Scientist: The target is a bacterial protein called Vegetative protein: MAKKHSSSNPNNMISLPQGCPVEGCGKKAKRAGFCEEHFNWFKAGLVNRKGEKPSDFDKKLQSYQRKKAA

The starting minibinder is: SEEDYDPEAVIRAGEALIARARRAGLPAVVSRRTWDIMMAVLFRLYRERNAYKANGMTREAARTKALIDRLVANLDNVKVQ

Here is the predicted structure of the unmutated complex.
Amino acid sequence: MAKKHSSSNPNNMISLPQGCPVEGCGKKAKRAGFCEEHFNWFKAGLVNRKGEKPSDFDKKLQSYQRKKAA
Amino acid sequence: SEEDYDPEAVIRAGEALIARARRAGLPAVVSRRTWDIMMAVLFRLYRERNAYKANGMTREAARTKALIDRLVANLDNVKVQ
Repeated sequence: MAKKHSSSNPNNMISLPQGCPVEGCGKKAKRAGFCEEHFNWFKAGLVNRKGEKPSDFDKKLQSYQRKKAA
Repeated sequence: SEEDYDPEAVIRAGEALIARARRAGLPAVVSRRTWDIMMAVLFRLYRERNAYKANGMTREAARTKALIDRLVANLDNVKVQ
């Protein structure tokens, strides 16, 4: 039973600059390896260069969303 | 560590690489490690710019943005190998 080739199994983590590295996203990279929305998160300090969320992410996101919704 | 890289040196190196690749008619290619360094510098520059803006330091924020724009252009014009 050949179990390879049945999948997009190469990198199950993040991909090279071909897709947004934020967990669960994977959209086409637009700027610096991120999709447009998550590049805005990166600029605001919500995620690091690998798209990882800091321990205070929820606080930062709340503040960011308030500014965006205004 | 990542915070020890000189942003302007990283930016100039990327610009030189891209210029050389264009003269040769080839794509500009960087290693994963080089990409990670460029991204680390970019993260630091945005943190600095955000801090300058929060403190009303408009000139410093503008200077930092100029570096950011150059680095983002580099990132958008390279391929990772």

All structures and binding effects here are model predictions, with no assay behind them.

The first round is Y46Q. Binder Tyr46, in helix 2, rests against target Phe39, Phe42 and Lys43. What does glutamine do?

Colleague: It brings a large predicted loss, with no reliable bound structure. The ring probably covers the two target phenylalanines in a way a polar amide cannot.

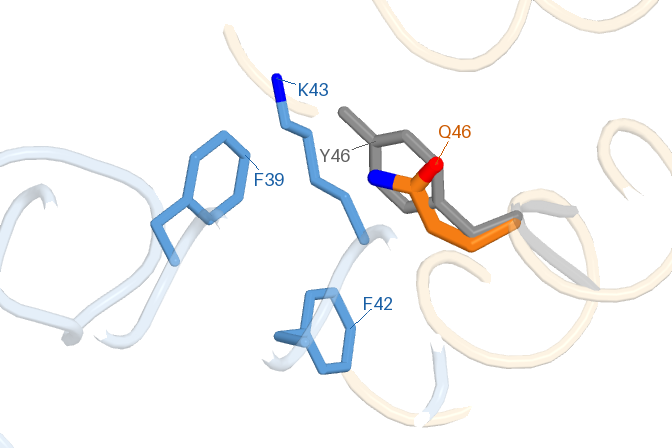
Y46Q is overlaid on the parent's pose, with the old side chain gray, the new one orange, and target Phe39, Phe42 and Lys43 blue. Dashes in these pictures mark polar contacts in a single prediction; a bond that most other predictions lack is treated as absent in the text.

Scientist: What about L42Y, D76A and V80E? Binder Leu42 touches target Phe42, and Val80 target Pro17. Binder Asp76 makes a salt bridge to target Arg31 and a hydrogen bond to the target's Ala32 backbone.

Colleague: The variant ranks far lower and cannot be placed with confidence. Losing the aspartate's bonds or disturbing either nonpolar contact could be responsible.

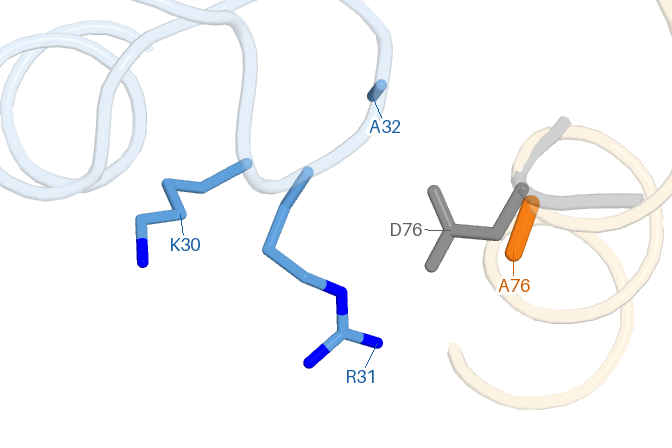
D76A is overlaid on the parent's pose near target Lys30, Arg31 and Ala32.

Scientist: Next come D36S, M39S and F43V, along helix 2. Asp36 grazes target Arg49, Met39 meets target Ala32, Phe34 and Arg49, and Phe43 lies against target Phe42 and Asn48.

Colleague: This is predicted to bind far worse, and its position is uncertain. Shortening all three side chains probably strips away packing, though their effects cannot be separated.

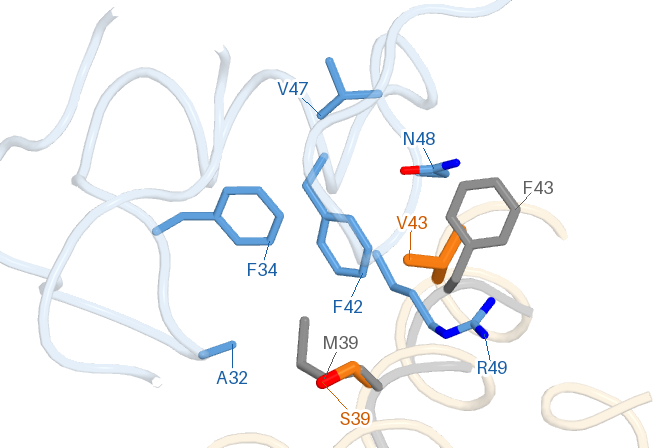
M39S and F43V are overlaid on the parent's pose near target Ala32, Phe34, Phe42, Asn48 and Arg49.

Scientist: And Y46E, N50W and V72Q? Besides the tyrosine, these replace Asn50, which hydrogen-bonds to the target's Lys43 backbone, and Val72, which brushes target Arg31 and Phe39.

Colleague: The predicted loss is large, and no dependable complex emerges. Given Y46Q, removing the ring may be enough to explain it.

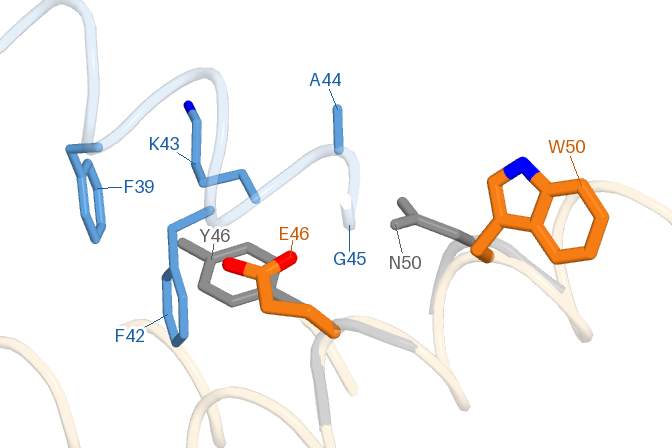
Y46E and N50W are overlaid on the parent's pose near target Phe39, Phe42, Lys43 and Ala44.

Scientist: How does W35I fare alone? Binder Trp35 sits against target Ala32.

Colleague: It is a far poorer predicted binder, without a trustworthy placement. Isoleucine is hydrophobic too, so tryptophan's size and flat shape seem to matter.

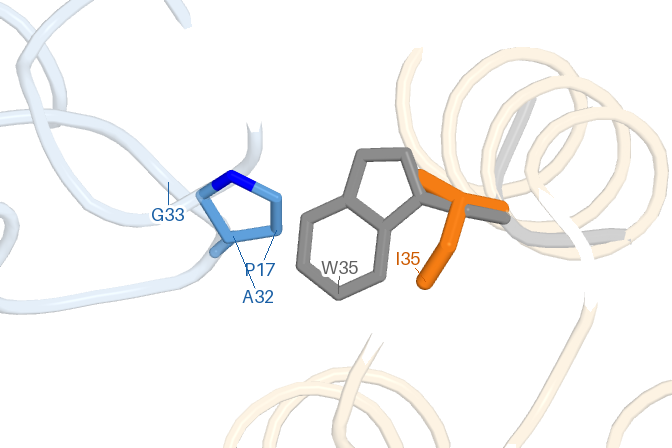
W35I is overlaid on the parent's pose near target Pro17, Ala32 and Gly33.

Scientist: Now A40Q, L42Y and V80M, where the old residues touch target Arg49, Phe42 and Pro17, respectively.

Colleague: That ranks far lower, with no clear binding arrangement, so the starting design remains the parent. L42Y appears in both this loss and an earlier one, suggesting crowding, but neither round isolates it.

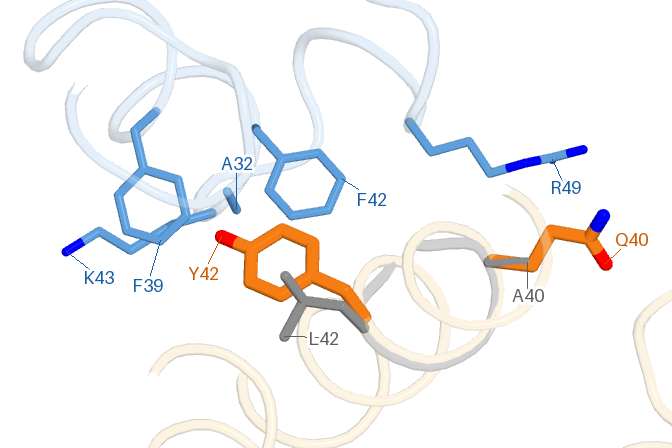
L42Y and A40Q are overlaid on the parent's pose near target Phe39, Phe42 and Arg49.

Scientist: What happens with F43E, replacing the binder ring that meets target Phe42 and Asn48?

Colleague: It gives a large predicted gain and becomes the parent. Glu43 keeps both contacts and also lies against target Arg49, forming a salt bridge with its side chain and a hydrogen bond with its backbone. Glutamate probably suits this spot because its carbon stem still packs while its charged tip pairs with the arginine.

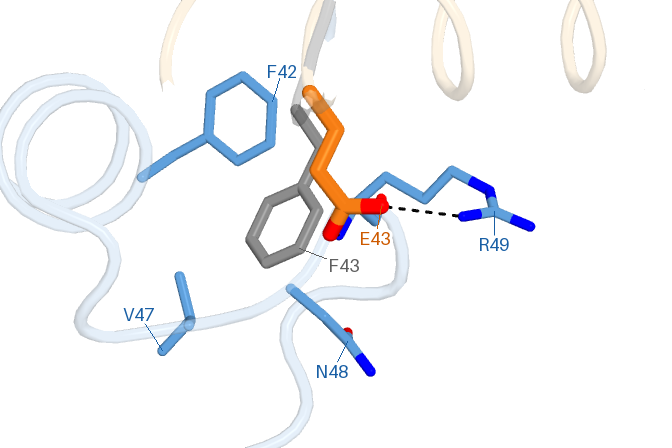
F43E is shown with target Phe42, Val47, Asn48 and Arg49.

Scientist: Then come R32K in helix 2, and K79L and V80A in strand 2. In this parent, none of the old residues contacts the target steadily.

Colleague: Together they are predicted to boost binding, and all carry forward. The binder shifts, bringing Lys32 and Ala80 against target Leu16, which Leu79 just brushes. Ala80 also forms a backbone-to-backbone hydrogen bond with that leucine. Binder Trp35 gains target Leu16 and Pro17, and binder Asp36 forms a salt bridge with target Arg49. Engaging the Leu16 loop plausibly helps, but no single substitution can take the credit.

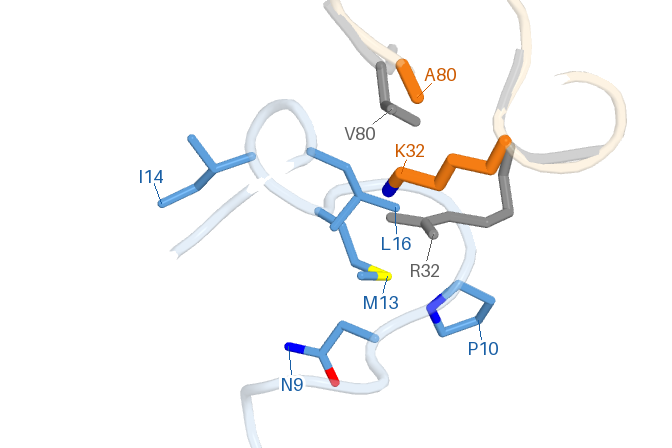
R32K and V80A are shown near target Met13, Ile14 and Leu16, with the old binder overlaid on the new pose.

Scientist: What about K32F, W35H and L42M? Lys32 touches target Leu16, Trp35 spans target Leu16, Pro17 and Ala32, and Leu42 meets target Phe42.

Colleague: The variant is predicted to bind worse. Phe32 only skims target Ser15, His35 keeps just target Leu16, and Met42 retains target Phe42. The binder moves, gaining contacts with target Arg31 but losing Ala80's backbone bond and the hold of Leu75 and Asp76 on target Ala32. The smaller ring at 35 may contribute, in line with W35I.

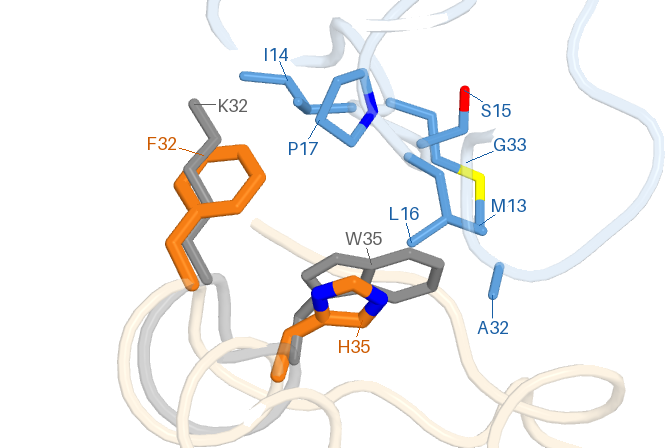
K32F and W35H are shown with target Ser15, Leu16, Pro17 and Ala32.

Scientist: Binder Ala40 rests against target Arg49. What does A40D do?

Colleague: It ranks lower. Asp40 keeps the contact and adds a salt bridge, but binder Asp36 loses its own bridge to that arginine and Glu43 stops packing against it. The acids may be competing for one partner, and a bridge gained between binder Asp76 and target Arg31 apparently does not compensate.

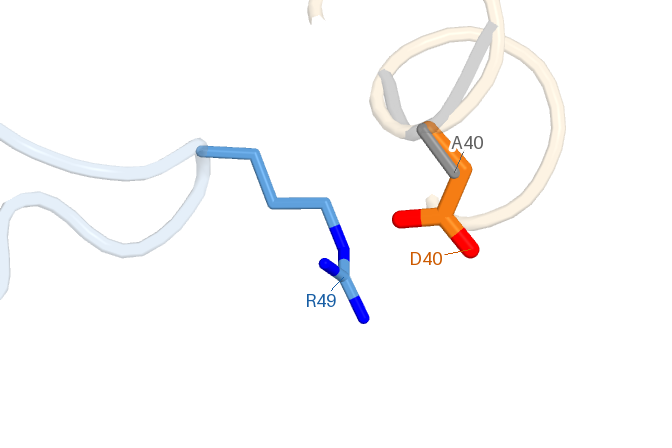
A40D is shown with target Arg49.

Scientist: And A40Q, at that same contact?

Colleague: Predicted binding is about unchanged, so the parent stays. Gln40 lies against target Arg49 as alanine does. There seems to be room, which points to charge as aspartate's problem.

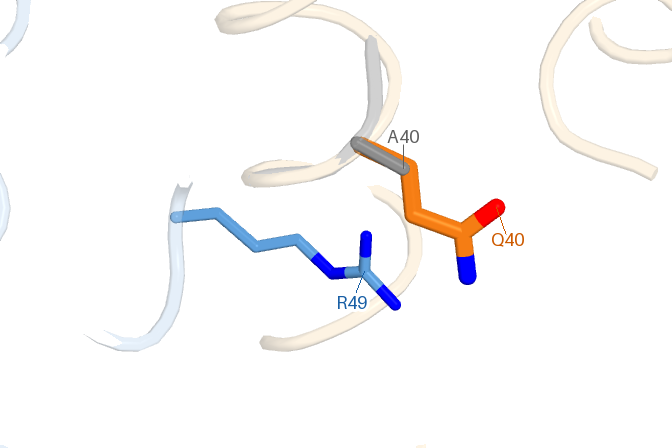
A40Q is shown with target Arg49.

Scientist: Next is E43K. Binder Glu43 touches target Phe42 and Asn48 and bonds with target Arg49.

Colleague: That is predicted to diminish binding greatly, leaving no credible complex. Lysine removes the salt bridge and probably repels the arginine.

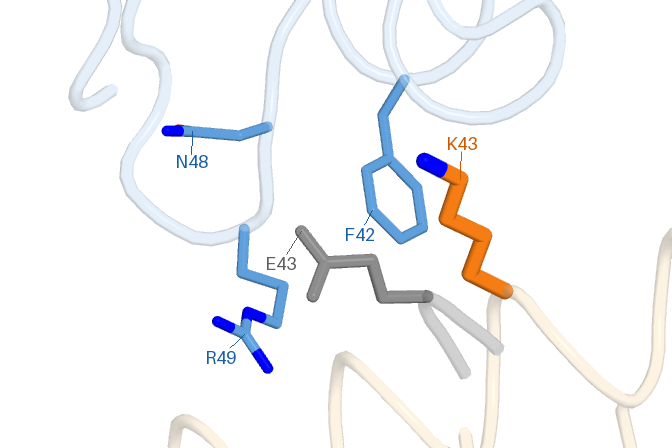
E43K is shown with target Phe42, Asn48 and Arg49.

Scientist: How about D36E, Y46H and N50L? Asp36 pairs with target Arg49, Tyr46 covers target Phe39, Phe42 and Lys43, and Asn50 bonds to that lysine's backbone.

Colleague: They make a far poorer predicted binder. Glu36 keeps the bridge, but His46 misses target Phe39, and Leu50 trades the hydrogen bond for contact with target Ala44. The binder shifts, bringing Met39 onto target Phe42 while losing contacts with target Leu16 and Pro17. Reduced aromatic coverage is a likely contributor, as with the other Tyr46 replacements.

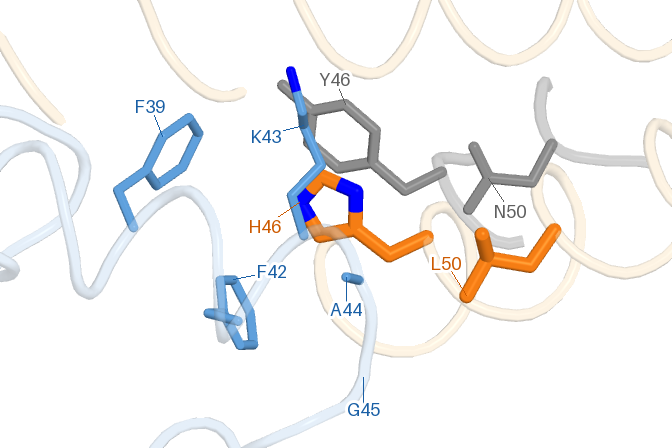
Y46H and N50L are shown with target Phe39, Phe42, Lys43 and Ala44.

Scientist: What does V72M do in helix 3, where valine lightly touches target Arg31 and Phe39?

Colleague: It ranks about level and is not kept. Met72 settles against both, plus target Ala32, and binder Asp76 bridges to target Arg31. But in the shifted pose, binder Leu75 and Asp76 release target Ala32, and Trp35 leaves target Pro17. The changes appear to cancel.

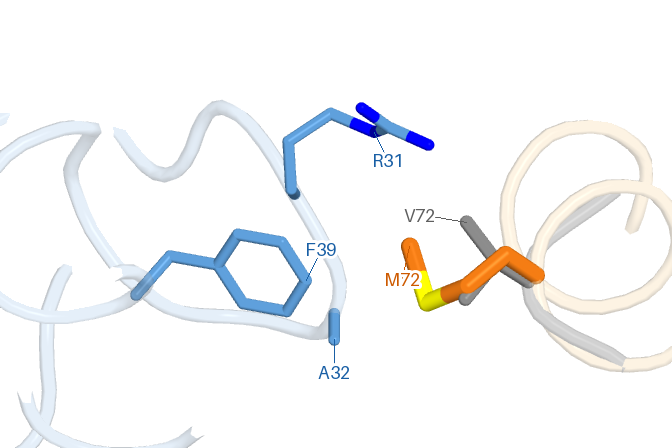
V72M is shown near target Arg31, Ala32 and Phe39, with the old binder overlaid on the new pose.

Scientist: And A80P? Binder Ala80 touches target Leu16, and their backbones share a hydrogen bond.

Colleague: The result is a predicted loss. Pro80 keeps the contact but not the bond, plausibly because proline lacks an amide hydrogen and constrains the strand. Binder Trp35 loses target Leu16, and binder Gln81 its packing and hydrogen bond with target Ser15, although Met39 gains target Phe34.

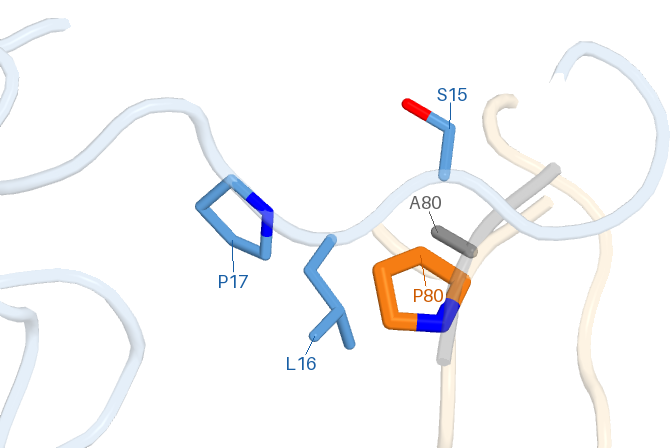
A80P is shown with target Ser15, Leu16 and Pro17.

Scientist: What if A80P comes with D6P and K32R? Binder Asp6, in a loop, has no stable target contact, while Lys32 and Ala80 both meet target Leu16.

Colleague: The combination ranks lower than the parent. None of the new residues holds a steady contact, and again Trp35 loses target Leu16 and Gln81 loses target Ser15. Pro80 may suffice to explain it, so the other substitutions' roles are unclear.

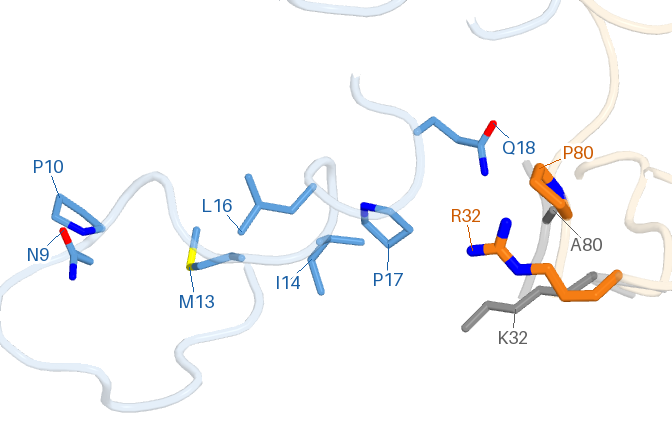
A80P and K32R are shown with target Met13, Ile14, Leu16 and Pro17.

Scientist: Which design ranks highest overall?

Colleague: The one carrying R32K, F43E, K79L and V80A, which has a confidently modelled interface and is predicted to bind far better than the start: SEEDYDPEAVIRAGEALIARARRAGLPAVVSKRTWDIMMAVLERLYRERNAYKANGMTREAARTKALIDRLVANLDNVLAQ

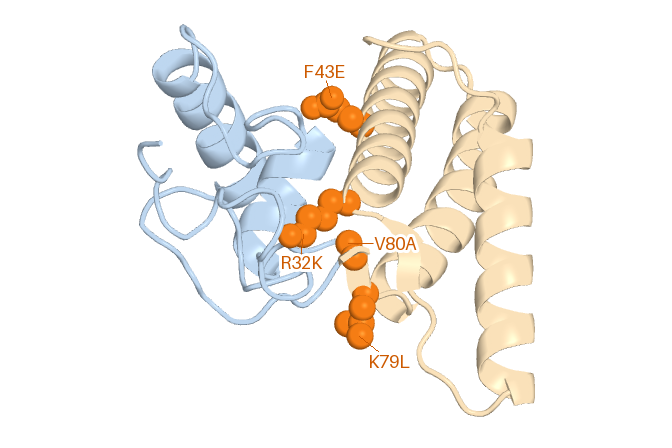
The final complex is shown with the target pale blue, the binder pale orange, and side chains that differ from the start as orange spheres.

Scientist: So what does this target want from a binder?

Colleague: The predictions favor large aromatics on helix 2: Tyr46 over target Phe39 and Phe42, and Trp35 across target Leu16, Pro17 and Ala32. They favor glutamate at 43 facing target Arg49, which also pairs with binder Glu2 and Asp36, and a residue such as alanine at 80 whose backbone can bond to target Leu16. Binder Met39, Leu42 and Leu75 add nonpolar packing, and Asn50, Asp76 and Gln81 add hydrogen bonds, though none is tested alone.

Glutamine at 40 and methionine at 72 appear tolerated. The predictions argue against smaller side chains at 35 or 46, a positive charge at 43, aspartate at 40, and proline at 80.